Scientist: What is the starting design, and how does it sit?

The target is a bacterial type II RelE/StbE-family mRNA interferase toxin: MKTRVSIAKKAEKSLNKIPKHILIQFDLWVEIIETDGLKSMQKVKGYRDHALKGERKGQRSSSLSKSWRVIYQLNEVTNQLTVEVLEVNHHEYKK

The binder is a nanobody, numbered sequentially: QVQLQESGGGLVQAGGSLRLSCAASGHTFRLYVMGWFRQAPGKEREFVGAINLDGGSTSYADSVKDRFTISRDNAKNTVYLEMNNLKPEDTAVYYCAARLVLRRVNMREEDVNYWGQGTQVTVSS

Here is the predicted structure of the unmutated complex.
């Protein structure tokens, strides 16, 4: 089964202004998923990949950095798992 | 992490043809709108053309329309610029450009995420 990353139209706005160092991390995140599979990405502890709840039920989050997250969902079409990116958000975290 | 390397530039007589290639490294090439820009001596870098992710849409600057054709091969991570009926004013350094998911193929210089190193095209009279 081939795993593929796609980008939803609504995610395009959030991608327009992401910093270059985050774009590099996003490219790496995609590469791991498409080369090694979703589960391999989820085993990378720095990504802190987890399912979301409430209004975002059915969506997942991975951390690209301390303050940047990719929000995605999973779709299966014709025996292909698609990781659909919904948002790439800056999350300002206060301690 | 996308690196772009242009090739195929050189010297050609007016009326001639050249094909430029841009090889992209990295696994994410298929998520990028690809484009070509050029910079003539003493001028600002200008848009030449762009092609969307699946090759279904292209856009060209008016000055090269009907003479230049952009294509891409996602299996080879390569974008091409076929240049026909070349004129001396086409003389420039040609740059490959990549932009992560851009809805429009009208790529502006400030939208570009990654640039190639450039390849010189010289069109003699």
């Amino acid at each position: 089964m081939k795993t593929r990353v796609s980008i939803a139209k609504k995610a395009e706005k959030s991608l327009n202004k992401i910093p270059k160092h985050i774009l590099i991390q996003f490219d790496l995140w995609v590469e791991i998923i498409e080369t090694d599979g979703l589960k391999s990405m989820q085993k990378v502890k720095g990504y802190r990949d987890h399912a979301l709840k409430g209004e975002r039920k059915g969506q997942r989050s991975s951390s690209l950095s301390k303050s940047w997250r990719v929000i995605y969902q999973l779709n299966e079409v014709t025996n292909q798992l698609t990781v659909e990116v919904l948002e790439v958000n800056h999350h300002e975290y206060k301690k | 992490q996308v690196q772009l390397q242009e090739s195929g530039g050189g010297l050609v007589q007016a009326g001639g043809s050249l094909r430029l290639s841009c090889a992209a490294s990295g696994h994410t090439f298929r998520l990028y709108v690809m484009g070509w820009f050029r910079q003539a001596p003493g001028k600002e870098r200008e848009f030449v053309g762009a092609i969307n992710l699946d090759g279904g849409s292209t856009s060209y600057a008016d000055s090269v329309k009907d003479r230049f054709t952009i294509s891409r091969d996602n299996a080879k991570n390569t974008v091409y610029l076929e240049m026909n009926n070349l004129k001396p004013e086409d003389t420039a350094v040609y740059y490959c450009a990549a932009r992560l998911v851009l809805r429009r193929v009208n790529m502006r210089e400030e939208d570009v995420n990654y640039w190639g190193q450039g390849t010189q095209v010289t069109v003699s009279s």

Colleague: Every structure and outcome here is predicted, with no binding measurements involved. The binder's CDR1 meets target Asp27, Val30, Glu31 and Glu34 on a helix, plus a neighboring strand. Its CDR3 covers target Ile7, Glu12, Leu15, Asn16, Leu23 and Phe26.

Scientist: What do V101Y and Y114L do in CDR3?

Colleague: The variant underperforms the start in silico. Val101 packs against target Ile7 and Glu12, while Tyr114 hydrogen-bonds to target Asp27. Leucine cannot make that bond, but the variant's placement is too uncertain to show new contacts.

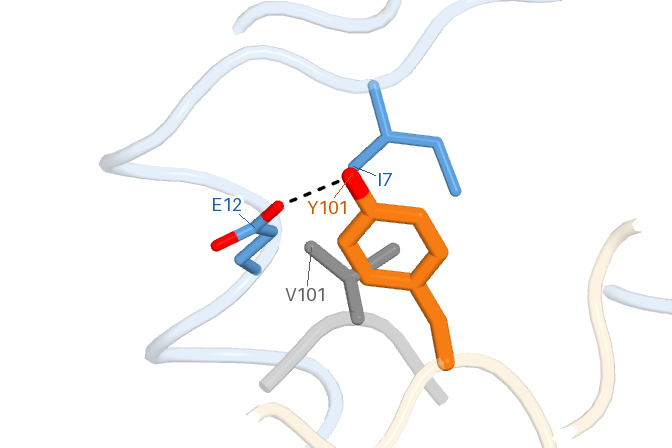
V101Y beside target Ile7 and Glu12, with the old side chain gray, the new orange and target residues blue. Here and below, any dashes link polar atoms that lie close in one sampled model; the text follows the consensus of the predictions, so the two can differ.

Scientist: And H27T with R99F?

Colleague: Predicted binding is greatly reduced, and no reliable pose emerges. CDR1's His27 rests on target Glu31, and CDR3's Arg99 hydrogen-bonds to target Asn16, which phenylalanine's ring cannot do.

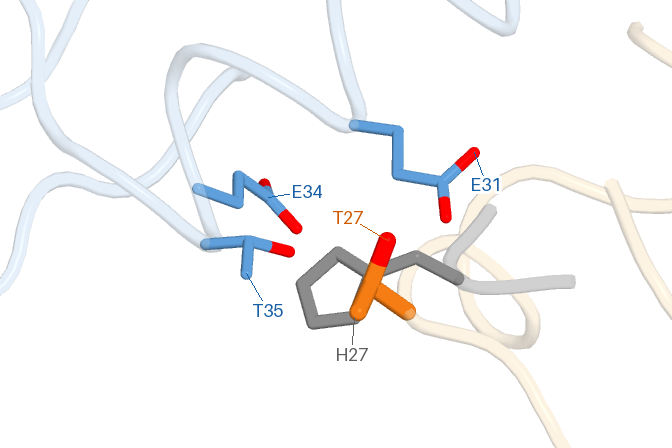
H27T near target Glu31, Glu34 and Thr35.

Scientist: How about Y32H and R103D?

Colleague: They come out far ahead in the prediction and become the incumbent. CDR1's His32 keeps tyrosine's hydrogen bond to target Asp27. In CDR3, Arg103's salt bridge with target Glu12 gives way to Asp103's packing and backbone hydrogen bond with target Asn16. Binder Gln1 and His27 gain hydrogen bonds to target Glu31, though some contacts elsewhere lapse. The binder may be settling differently, and neither mutation can be credited alone.

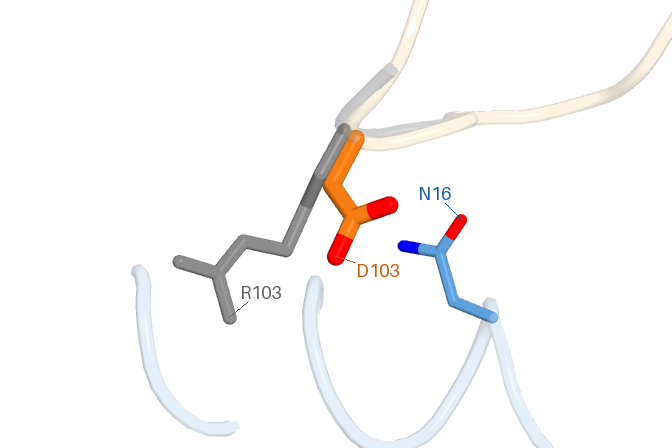
R103D beside target Asn16, with the previous binder superposed on the variant's pose.

Scientist: What happens with T28R and Y114W?

Colleague: They are predicted to destabilize the complex severely. CDR1's Thr28 and CDR3's Tyr114 both hydrogen-bond to target Asp27. Larger side chains may not fit there, though the model offers no dependable pose to check.

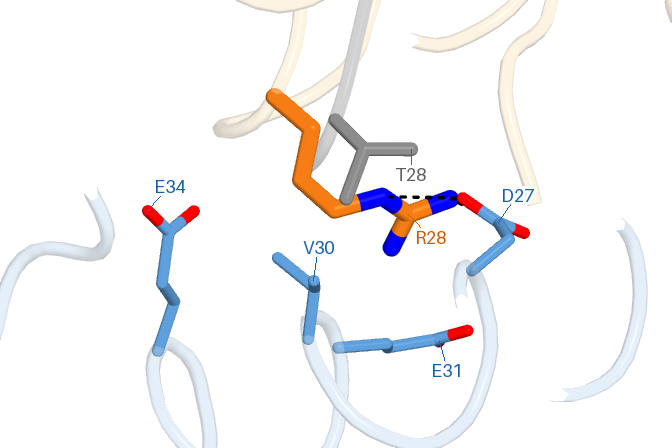
T28R among target Asp27, Val30, Glu31 and Glu34.

Scientist: What about L31F and L100F?

Colleague: This variant outperforms the incumbent in silico and replaces it. In CDR1, Leu31 only grazes target Ile7 and Val30, whereas Phe31 packs against both. In CDR3, Phe100 keeps leucine's contacts with target Phe26 and Asp27 and adds Ile7 and Leu15. The rings plausibly fill this hydrophobic patch better, although binder Val101 loses a backbone hydrogen bond to target Asn16.

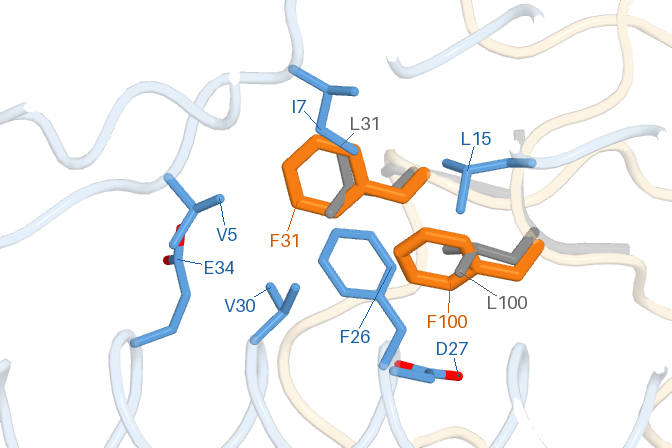
L31F and L100F near target Ile7, Leu15, Phe26 and Val30.

Scientist: How do G26D and R30S fare in CDR1?

Colleague: They fall far behind in the prediction, without a trustworthy pose. Arg30, despite lying near target Arg4, forms a salt bridge with target Glu34 and hydrogen-bonds to the target's Val5 backbone. Serine cannot form that bridge, and Asp26 may be repelled by target Glu31, which Gly26 skims.

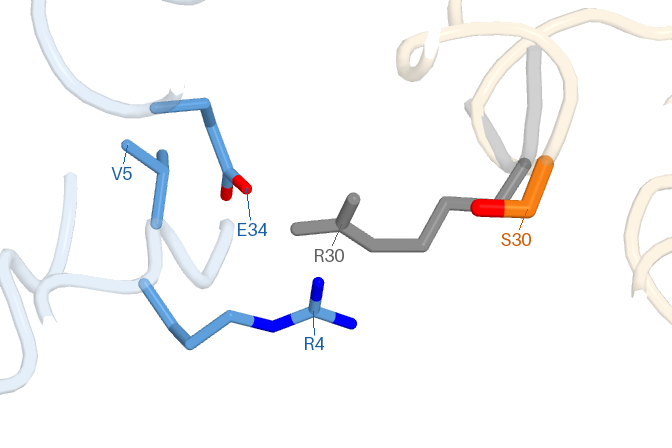
R30S near target Arg4, Val5 and Glu34, with the variant superposed on the incumbent's pose.

Scientist: And T28N with D103N?

Colleague: Predicted binding is sharply reduced. Asn28 keeps threonine's contacts and adds a bond to the target's Asp27 backbone. However, Asn103 loses aspartate's hold on target Asn16, and binder His27 loses its hydrogen bonds to target Glu31 and Thr35. Either mutation could be responsible.

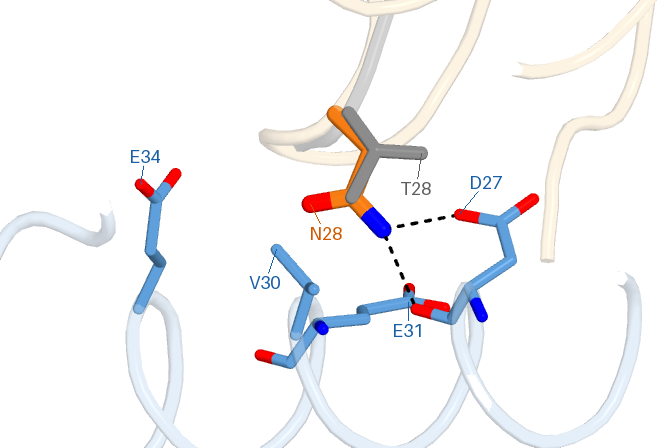
T28N beside target Asp27, Val30 and Glu31.

Scientist: What comes of T28S and V112S?

Colleague: The pair underperforms in silico. Ser28 still hydrogen-bonds to target Asp27 but loses threonine's packing against target Val30 and Glu31, perhaps for want of the methyl group. CDR3's Ser112 keeps valine's backbone bond to target Lys20, while binder Gln1 loses its bond to target Glu31.

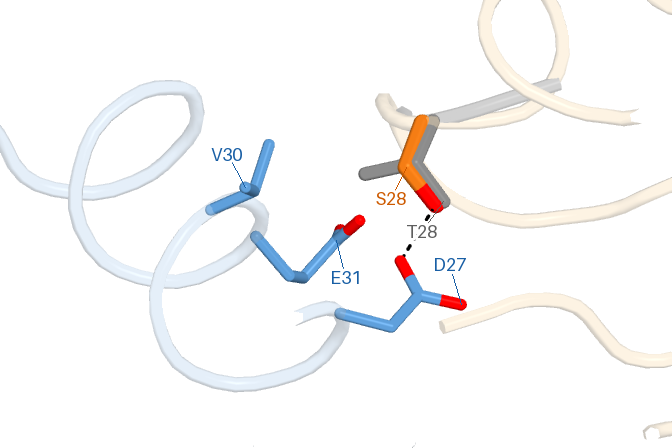
T28S near target Asp27, Val30 and Glu31.

Scientist: Suppose T28S goes with F100K?

Colleague: The prediction has the complex strongly destabilized, with no credible pose. Besides trimming Thr28, this puts a charge where Phe100 meets target Ile7, Leu15 and Phe26, which is probably costly.

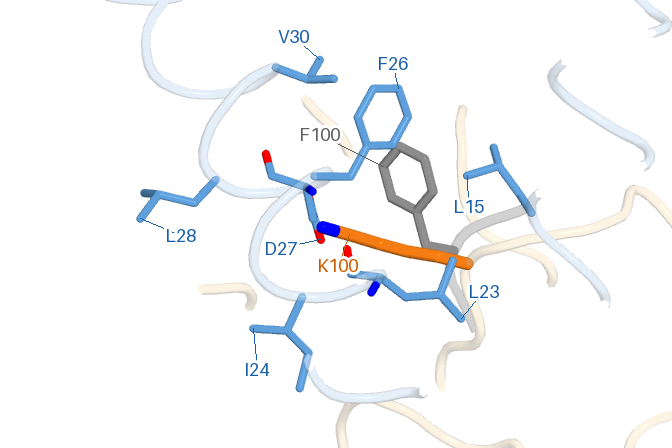
F100K near target Leu15, Phe26 and Asp27, with the variant superposed on the incumbent's pose.

Scientist: What about R99W and E110A in CDR3?

Colleague: They come out behind in the prediction. Arg99 now lies against target Leu23, whereas Trp99 finds no lasting contact, and Phe100 slips off target Ile7 and Leu15. Ala110 gains a backbone bond to target Lys20, which Glu110 hardly reaches, but that apparently fails to compensate.

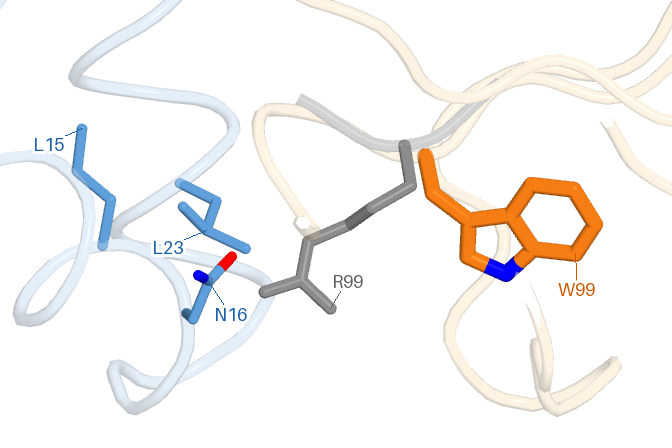
R99W near target Leu15, Asn16 and Leu23.

Scientist: And H27E with F31L?

Colleague: Predicted binding is much reduced, and the pose changes. Binder residue 27 leaves target Glu31 and Thr35 for a backbone bond with target Asn16, possibly through charge repulsion. Binder residue 31 moves from target Ile7 and Val30 to Leu15 and Leu23.

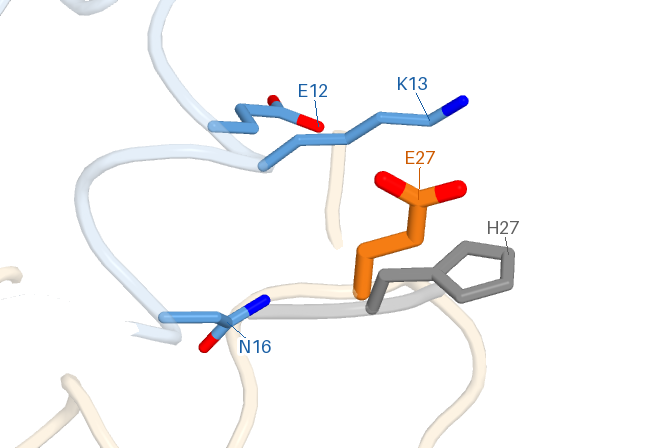
H27E near target Glu12, Lys13 and Asn16, with the previous binder superposed on the variant's pose.

Scientist: How do R99D and Y114R do?

Colleague: They underperform badly in silico and cannot be placed reliably. Aspartate lacks the long chain Arg99 lays against target Leu23. Arginine could in principle pair with target Asp27, but it sacrifices the Tyr114 ring that packs there.

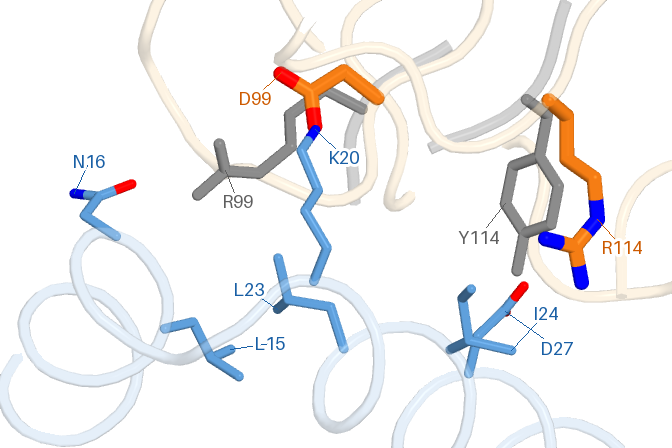
R99D and Y114R near target Leu23 and Asp27.

Scientist: What of T28N and R99Y?

Colleague: The variant lands far behind in the prediction. It replaces Thr28, at target Asp27, and Arg99, at target Leu23, but its pose is too doubtful to explain the loss.

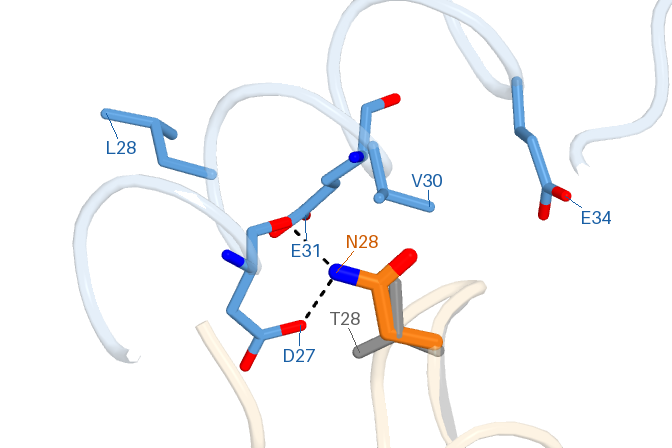
T28N near target Asp27, Val30 and Glu31.

Scientist: And H27V with F100I?

Colleague: These are predicted to destabilize the complex. Val27 still touches target Glu31 but cannot make histidine's side-chain hydrogen bonds. Ile100 contacts target Leu23 and Asp27, giving up Ile7, Leu15 and Phe26, so hydrophobicity alone seems insufficient there.

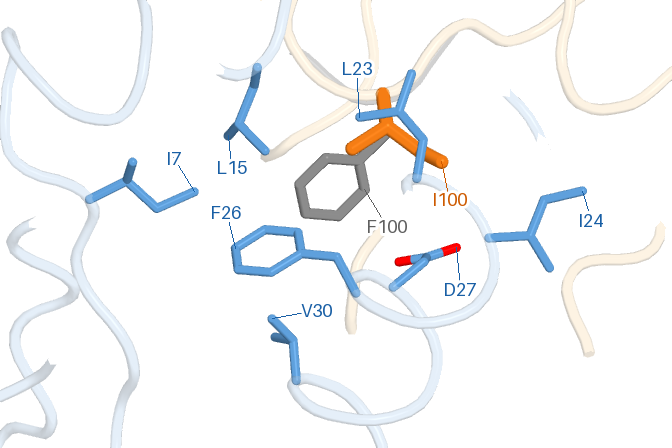
F100I among target Ile7, Leu15, Leu23, Phe26 and Asp27.

Scientist: What do T28Y and R30Y do?

Colleague: Predicted binding is heavily reduced, with no convincing placement. Tyrosine may crowd the helix where Thr28 fits against target Val30 and Glu31, and it cannot replace Arg30's salt bridge with target Glu34.

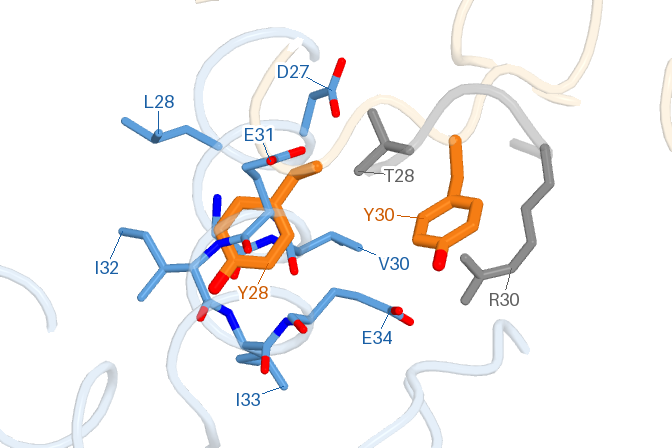
T28Y and R30Y near target Asp27, Val30, Glu31 and Glu34, with the variant superposed on the incumbent's pose.

Scientist: How about G26R and N113D?

Colleague: They underperform by a wide margin in silico. Gly26 and CDR3's Asn113 only brush the target, whereas Arg26 and Asp113 form salt bridges with target Asp27 and Lys20, respectively. Yet binder Gln1 loses contacts with target Asp27 and Leu28, and His27 loses a bond to target Glu31. The new bridges may come at the expense of that network.

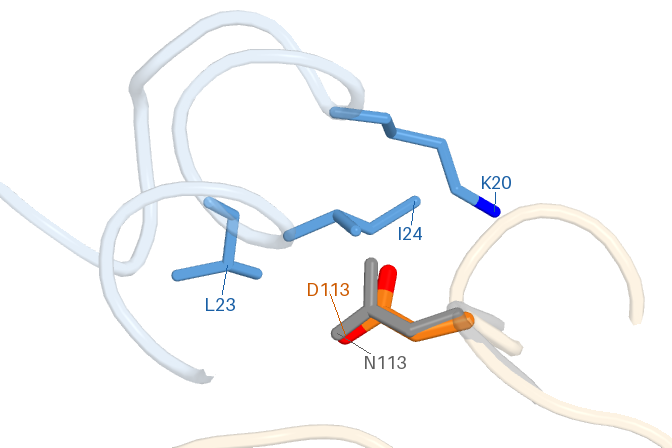
N113D near target Lys20, Leu23 and Ile24.

Scientist: Which design is best overall?

Colleague: The incumbent carrying L31F, Y32H, L100F and R103D. It comes out far ahead of the start in the prediction, with a moderately confident interface.

Its sequence is: QVQLQESGGGLVQAGGSLRLSCAASGHTFRFHVMGWFRQAPGKEREFVGAINLDGGSTSYADSVKDRFTISRDNAKNTVYLEMNNLKPEDTAVYYCAARFVLDRVNMREEDVNYWGQGTQVTVSS

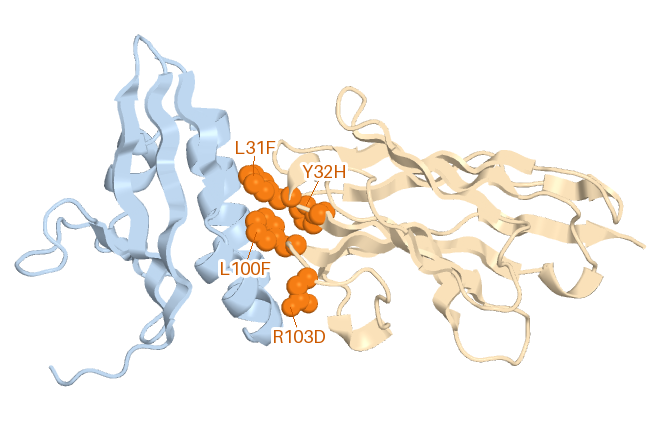
The final complex, with the target pale blue, the binder pale orange and side chains differing from the start as orange spheres.

Scientist: So what does this target want from a binder?

Colleague: The predictions favor phenylalanines at binder positions 31 and 100, covering target Ile7, Leu15, Phe26 and Val30. Around them, they favor hydrogen-bonding side chains: Thr28, His32 and Tyr114 for target Asp27, and His27 for target Glu31 and Thr35. Binder Arg30 pairs with target Glu34, Arg99 rests on target Leu23, and Asp103 meets target Asn16.

They argue against bulk at binder position 28, aromatics or aspartate at 99, charge at 100, acids near target Glu31, and extra salt bridges that displace existing bonds. Because the mutations come in pairs, each single-position preference remains an inference.